Cytochrome c oxidase copper chaperone from leotiomyceta poses a problem of mixed chemistry: on the largely helical site considered here, acidic side chains lie among nonpolar ones, so a binder must cover greasy surface while giving the neighbouring carboxylates polar partners.

The target sequence: MSWFFGSSKGAAEQTPAPAAAQSTSTEKPKPCCVCKTEKAARDDCMLFSKSDDPAQECKPLIEQYKACMAGYGFKV

The starting antibody Fv: VH: QVQLQESGPGLVKPSQTLSLTCSFSGFSLSDSYYDAGWIRQPSGKGLEWLAYISYNGYTNYNPSLKSRLTISKDTSKNQVSLKITSVTAADTAVYFCARIQFGSADYWGQGTLVTVSS VL: DIQMTQSTSSLSASVGDRVTITCRASQRVGIRLAWYQQKPGKAVKLLIYYATLLQSGVPSRFSGSGSGTDYTLTISSLQQEDFATYFCQQNGGNPYTFGQGTKLEIK

This is the structural model for those sequences.
Amino acid sequence: MSWFFGSSKGAAEQTPAPAAAQSTSTEKPKPCCVCKTEKAARDDCMLFSKSDDPAQECKPLIEQYKACMAGYGFKV
Amino acid sequence: QVQLQESGPGLVKPSQTLSLTCSFSGFSLSDSYYDAGWIRQPSGKGLEWLAYISYNGYTNYNPSLKSRLTISKDTSKNQVSLKITSVTAADTAVYFCARIQFGSADYWGQGTLVTVSS
Amino acid sequence: DIQMTQSTSSLSASVGDRVTITCRASQRVGIRLAWYQQKPGKAVKLLIYYATLLQSGVPSRFSGSGSGTDYTLTISSLQQEDFATYFCQQNGGNPYTFGQGTKLEIK
Repeated sequence: MSWFFGSSKGAAEQTPAPAAAQSTSTEKPKPCCVCKTEKAARDDCMLFSKSDDPAQECKPLIEQYKACMAGYGFKV
Repeated sequence: QVQLQESGPGLVKPSQTLSLTCSFSGFSLSDSYYDAGWIRQPSGKGLEWLAYISYNGYTNYNPSLKSRLTISKDTSKNQVSLKITSVTAADTAVYFCARIQFGSADYWGQGTLVTVSS
Repeated sequence: DIQMTQSTSSLSASVGDRVTITCRASQRVGIRLAWYQQKPGKAVKLLIYYATLLQSGVPSRFSGSGSGTDYTLTISSLQQEDFATYFCQQNGGNPYTFGQGTKLEIK
């Protein structure tokens, strides 16, 4: 088995998208409602940074949130 | 290639000062947003966070031990040190240094055993 | 001090099993929670930070959940190399504190 369509038994529609994006075929989730944990981590780092350049310090978390949102088709 | 190496005395007598040094390689303490700190584990017991020093020099100490602890950083040597004064048998433990980012230790040293015994 | 409790000190499982390890904080720590793996003779390894975020280089079979006081580490399909001690750590309060660990043993 070199490749599975999405997941094991009970896979939703035959899309290769993330599981959250497979929940409906009519409309993708809203930006407010995906990647919440990645957003929370970025926001926590930015809020409590003691750096003169919080965006540089928090860059790994900013990039992780950006990558998560890109998986749902949102540009941030 | 990030590596951390603890150095310590092995054996310390009660009431003396325990001094530990951690040498870092694969990144620079002076050119990063990494904190560095110390954690210990007595034999067969849990882990205890001791202290950290932030990338910009702020220090944080476990309050129950604060009067006996001093953490310092030497960025020219890429080292972090810990001193524990007035040691007792309760300070016998494996001591780990760690690199810290986002409040989590993303790299640890192998640990160095320190025994406090007369 | 915020106490971190891992109610199970030892757990037996087989390769391929789904394993869940729990951790409870004595007060809310939000997302400020990490999971570590400790093996004899090896450096401690960070698995999960910010409660749910997978550390770079950690296999995707590891996952974390929780956001208040109750947290879980899940290994979706246990591998031979996963037999180790797992512990949680909070960084929401001072001092940072650890759970006492859960030893995962081969059945």

Antibody residues are marked HC (heavy chain) or LC (light chain) and numbered sequentially along each chain. All structures and binding effects here are computed, and only experiments could confirm them.

At the start, HC Tyr33, Tyr55 and Phe102 meet the target between Cys45 and Leu61. LC Ile31, Arg32, Tyr49, Tyr50, Thr52 and Leu53 face target residues from Thr37 to Asp44, along with Leu61 and Gln64. Each round edits the template, the best design so far, and is compared with it.

Round 1 makes HC p.Tyr55Asp in CDR-H2, and predicted binding is much weaker. The tyrosine rests against target Glu57 and hydrogen-bonds to it and to the backbone of target Ser51. The variant has no reliable pose. Aspartate is probably too short to replace these interactions, and its charge may repel the glutamate.

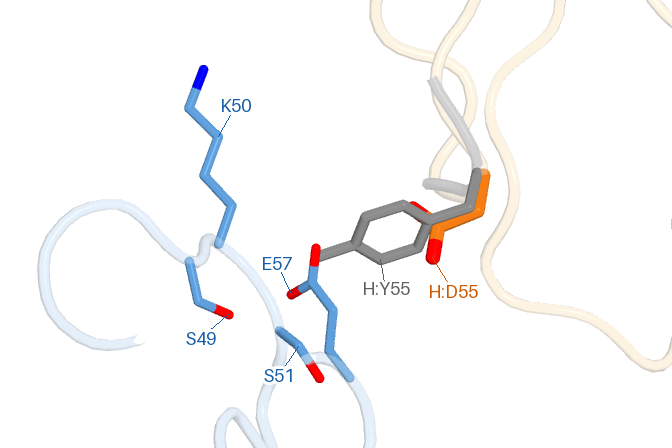
HC p.Tyr55Asp on the template's pose near target Ser51 and Glu57, with the old side chain gray, the new one orange and target residues blue. Each close-up shows one of several predicted models, with close polar atoms joined by dashes; some don't hold up in repeat predictions, and the text doesn't count them.

Round 2 pairs LC p.Gly30Asp with LC p.Leu33Phe in CDR-L1 and gives stronger predicted binding. Neither position holds a contact before or after, but LC Ile31 now reaches target Asp44 and LC Arg32 lies against target Phe48. One or both edits may settle the loop between them. Both enter the template.

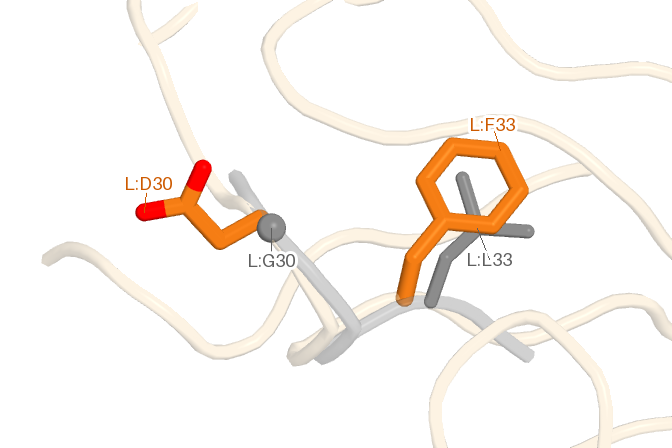
LC p.Gly30Asp and p.Leu33Phe, with no target residue close enough to draw.

Round 3 combines HC p.Tyr33Ile and HC p.Asp35Gly in CDR-H1; predicted binding is far weaker. HC Tyr33 lies against target Gln56 and Glu57, whereas HC Asp35 has no lasting contact. The variant cannot be placed with confidence. Losing the flat ring, loosening the loop with glycine, or both could be responsible.

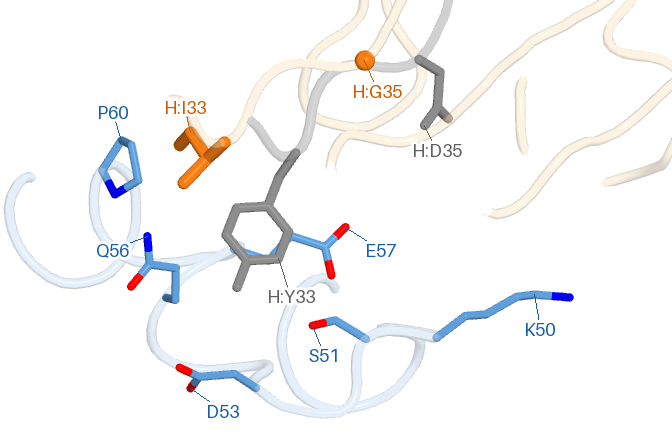
HC p.Tyr33Ile and p.Asp35Gly with target residues including Gln56, Glu57 and Pro60.

In round 4, HC p.Asp35Glu and HC p.Tyr55Asp weaken predicted binding. HC position 35 still makes no steady contact. HC Asp55 only grazes target Ser51, the tyrosine's hydrogen bonds are gone, and the pose shifts. The contacts do not explain why the loss is milder than in round 1, which uses a different template.

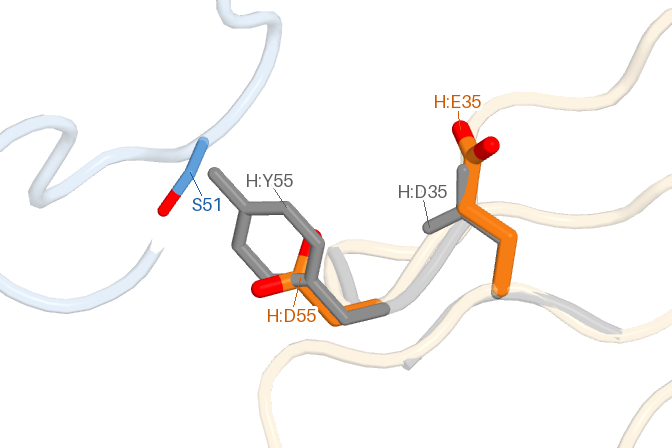
HC p.Tyr55Asp and p.Asp35Glu with target Ser51, the template laid onto the new pose.

Round 5 takes HC p.Tyr55Asp with HC p.Phe102Ser, and predicted binding is much weaker. In the template, HC Phe102 of CDR-H3 covers a nonpolar patch formed by target Cys45, Pro60 and Leu61. No dependable pose emerges. Small, polar serine probably suits that patch poorly, though the aspartate edit alone could account for the result.

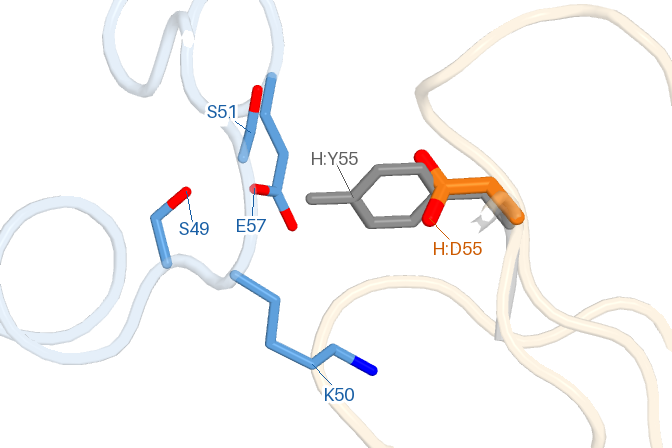
HC p.Tyr55Asp on the template's pose, with target Ser49, Lys50, Ser51 and Glu57.

With HC p.Gln101Glu and the reversion LC p.Phe33Leu, round 6 yields far weaker predicted binding. HC Gln101 in CDR-H3 only brushes target Pro60, and LC Phe33 has no steady contact, yet the variant's pose is uncertain. Added negative charge near an acidic surface may matter, as may undoing part of round 2.

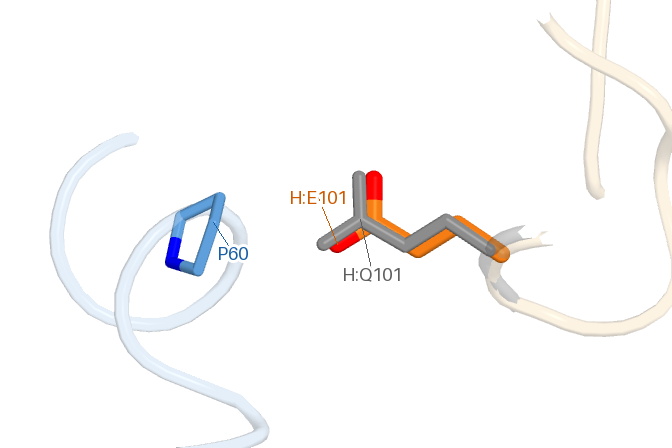
HC p.Gln101Glu on the template's pose, beside target Pro60.

Round 7 introduces LC p.Ala51Thr in CDR-L2 and LC p.Gly92Ser in CDR-L3, leaving predicted binding essentially unchanged. Neither position engages the target in either form. LC Thr52 gains a hydrogen bond to target Thr37, which may merely replace bonds to water. The template stays as it is.

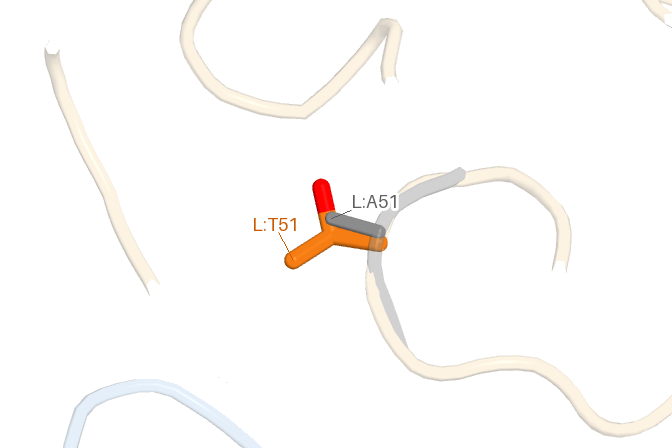
LC p.Ala51Thr, the template laid onto the new pose, with no target residue in range.

In round 8, HC p.Tyr33His and HC p.Tyr55Ser make predicted binding weaker. The histidine hydrogen-bonds to the backbone of target Gln56 and meets target Pro60, but the serine keeps none of its predecessor's contacts. As the pose shifts, HC Tyr58 reaches target Lys50 and LC Thr52 leaves target Thr37. The gains apparently fail to repay the losses.

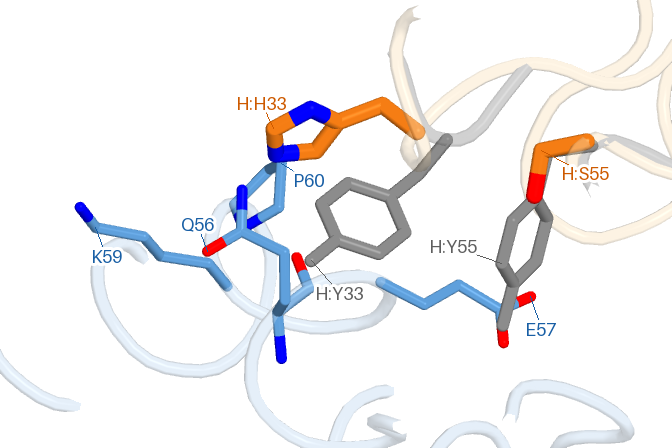
HC p.Tyr33His and p.Tyr55Ser with target Gln56, Glu57, Lys59 and Pro60, the template laid onto the new pose.

Round 9 tries HC p.Tyr55Asn with HC p.Phe102Tyr; predicted binding comes out weaker. The asparagine only skims target Ser51. HC Tyr102 keeps target Cys45 and Leu61 but trades Pro60 for a hydrogen bond to the Glu57 backbone. In the shifted pose, HC Tyr33 gains target Asp53, while LC Tyr49 loses its bond to target Gln64 and LC Thr52 parts from target Thr37. Neither edit's share is isolated.

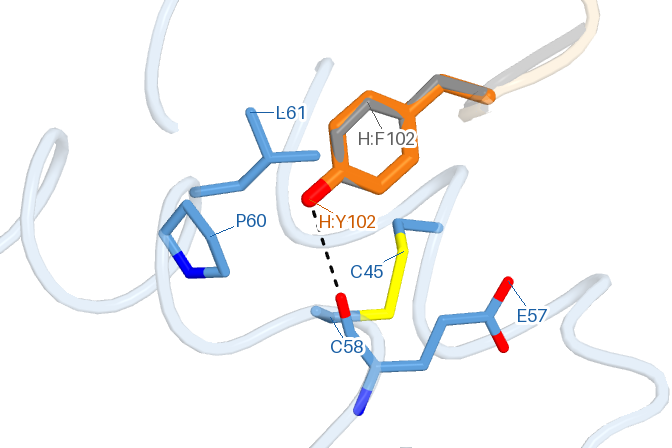
HC p.Phe102Tyr among target Cys45, Glu57, Pro60 and Leu61, the template laid onto the new pose.

LC p.Tyr50His and LC p.Leu53Ser, both in CDR-L2, give much weaker predicted binding in round 10. LC Tyr50 lies across target Ala41, Asp44 and Leu61 and hydrogen-bonds to that aspartate, while LC Leu53 leans on target Thr37 and Glu38. The variant finds no convincing pose, plausibly because smaller, more polar side chains cover these helices less well.

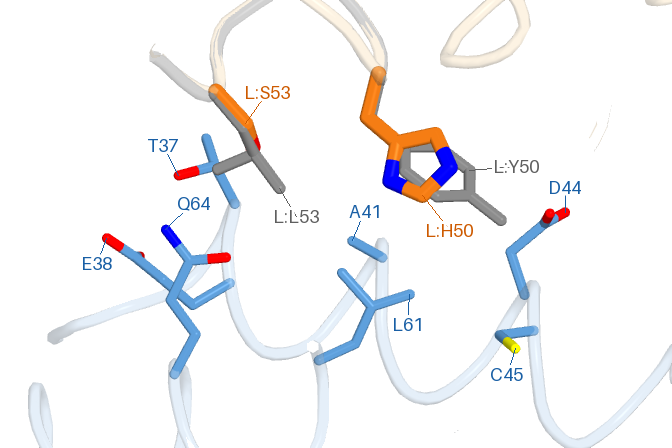
LC p.Tyr50His and p.Leu53Ser on the template's pose, with target residues including Thr37, Glu38, Asp44 and Leu61.

Round 11 brings HC p.Asn56Glu and HC p.Phe102Val, and predicted binding weakens sharply. HC Asn56 in CDR-H2 has only a glancing contact with target Lys50, while HC Phe102 spans the nonpolar patch. No trustworthy pose results. Valine is hydrophobic but may lack the ring's reach, and the glutamate could also contribute.

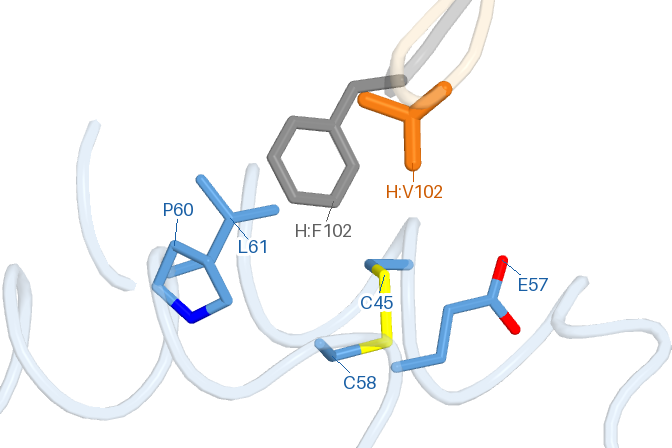
HC p.Phe102Val on the template's pose, facing target Cys45, Pro60 and Leu61.

Round 12 makes LC p.Thr52Ala in CDR-L2, and predicted binding is stronger. Alanine sits against target Thr37 just as threonine does. A methyl group seems sufficient here, and dropping the hydroxyl may spare the cost of stripping water from it. The edit joins the template.

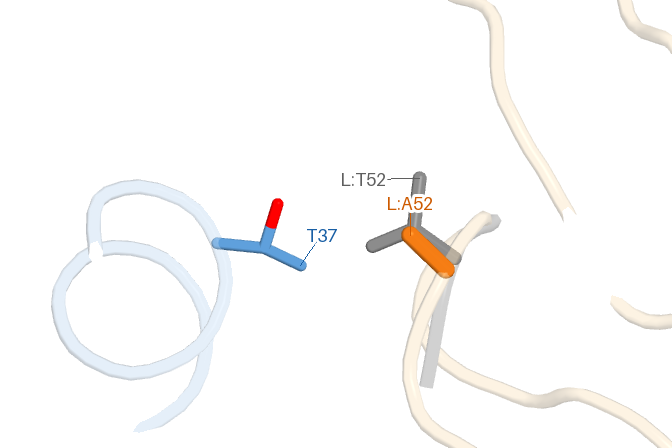
LC p.Thr52Ala beside target Thr37.

Round 13 couples HC p.Tyr55Asn with LC p.Leu54Thr, and weaker predicted binding follows. HC position 55 loses its hold on target Ser51 and Glu57, and the antibody adopts a different pose. LC position 54, in CDR-L2, has no stable contact either way. Asparagine is neutral, which suggests that reach matters at HC position 55 apart from charge, though the LC edit may act indirectly.

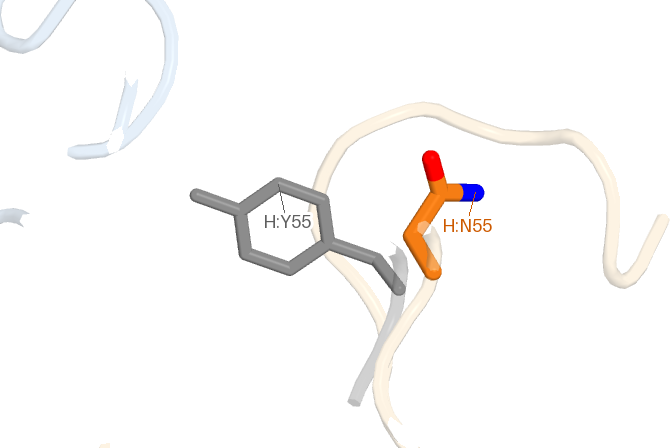
HC p.Tyr55Asn, the template laid onto the new pose, with no target residue near enough to show.

In round 14, HC p.Ala36Pro in CDR-H1 and LC p.Ala51Glu in CDR-L2 strengthen predicted binding. The pose shifts, but neither position contacts the target steadily before or after, so direct contacts offer no explanation. Proline might stiffen its loop, although the two effects cannot be separated. Both edits are carried forward.

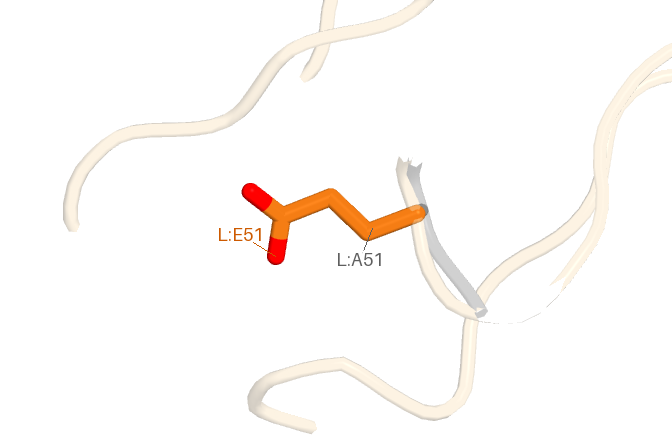
LC p.Ala51Glu, the previous template laid onto the new pose, with no target residue in range.

Round 15 sets HC p.Tyr33Leu alongside the framework edit LC p.Tyr49Asn; predicted binding is far weaker. In the template, HC Tyr33 rests on target Gln56 and Glu57, and LC Tyr49 hydrogen-bonds to target Gln64. The variant has no reliable placement. Leucine lacks the flat face and asparagine the length, and either deficit could matter.

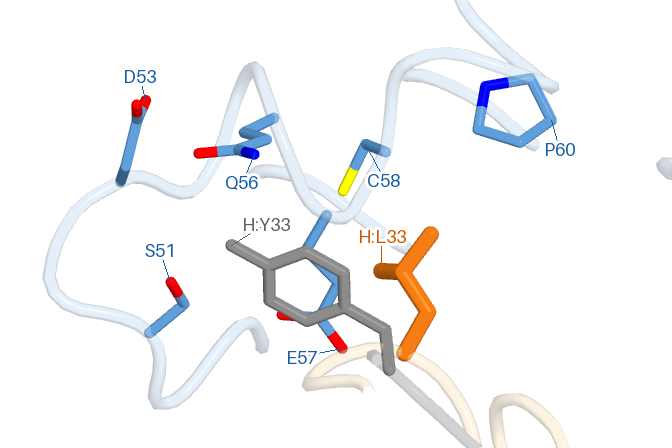
HC p.Tyr33Leu on the template's pose, near target Gln56, Glu57 and Pro60.

Round 16 tests LC p.Leu53Ser alone, with much weaker predicted binding. The leucine touches target Thr37, Glu38 and Gln64, whereas the serine, in a different pose, just grazes target Ala67. Leucine's nonpolar bulk probably helps seat the light chain against the helices, and its loss may also explain much of round 10.

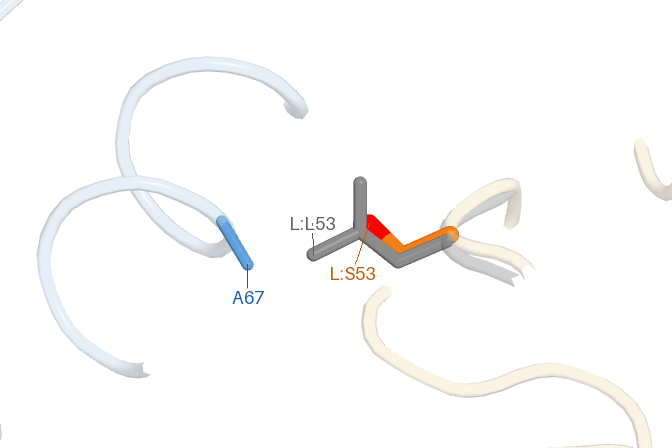
LC p.Leu53Ser with target Ala67, the template laid onto the new pose.

Round 17 applies HC p.Tyr33Ile and HC p.Gln101Tyr, and predicted binding is much weaker. HC Ile33 keeps target Glu57 but exchanges Gln56 for Pro60, and the faint contact of HC position 101 moves from target Glu57 to Pro60. The pose shifts: HC Phe102 gains target Cys58, but HC Tyr55 loses its hydrogen bonds and its contact with target Glu57. Dislodging that unedited tyrosine is a likely cost.

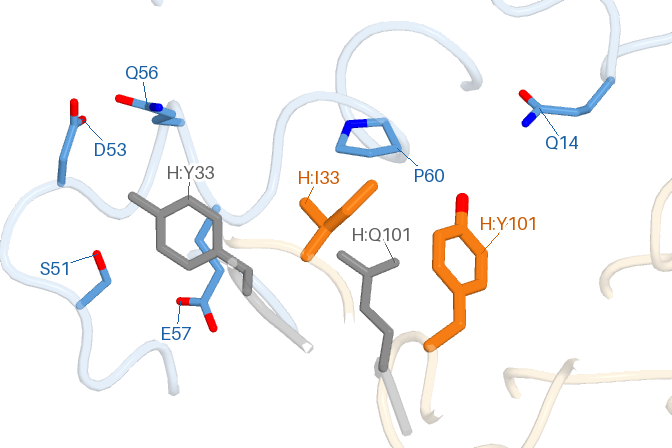
HC p.Tyr33Ile and p.Gln101Tyr with target residues including Ser51, Gln56, Glu57 and Pro60.

The best design is the template from round 14, carrying HC p.Ala36Pro and LC p.Gly30Asp, p.Leu33Phe, p.Ala51Glu and p.Thr52Ala. Its predicted binding is much stronger than the starting design's, and its interface is modelled with confidence.

Its sequence: VH: QVQLQESGPGLVKPSQTLSLTCSFSGFSLSDSYYDPGWIRQPSGKGLEWLAYISYNGYTNYNPSLKSRLTISKDTSKNQVSLKITSVTAADTAVYFCARIQFGSADYWGQGTLVTVSS VL: DIQMTQSTSSLSASVGDRVTITCRASQRVDIRFAWYQQKPGKAVKLLIYYEALLQSGVPSRFSGSGSGTDYTLTISSLQQEDFATYFCQQNGGNPYTFGQGTKLEIK

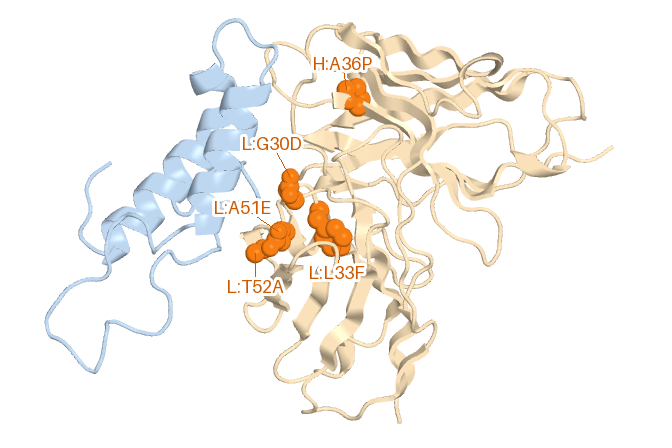
The whole final complex, with the target pale blue, the binder pale orange and side chains that differ from the start as orange spheres.

Against this target, the predictions favor a largely aromatic interface. The heavy chain supplies Tyr33 against target Gln56 and Glu57, Tyr55 to hydrogen-bond with target Glu57 and the Ser51 backbone, and Phe102 over target Cys45, Pro60 and Leu61. Target Asp44 takes a hydrogen bond from LC Tyr50 and a salt bridge from LC Arg32, and target Gln64 bonds with LC Tyr49. Aliphatic side chains complete the surface: LC Ile31 on target Ala40 and Ala41, a small LC Ala52 on target Thr37, and a bulky LC Leu53 across target Thr37, Glu38 and Gln64.

Single edits support the choices at HC position 55 and LC positions 52 and 53; the others rest on paired edits or, for LC Ile31 and Arg32, on contacts alone. The predictions disfavor short polar replacements for HC Tyr55 or LC Leu53, and designs that shrink the other contacting rings. They favor keeping those large side chains in place while adjusting the loop positions around them.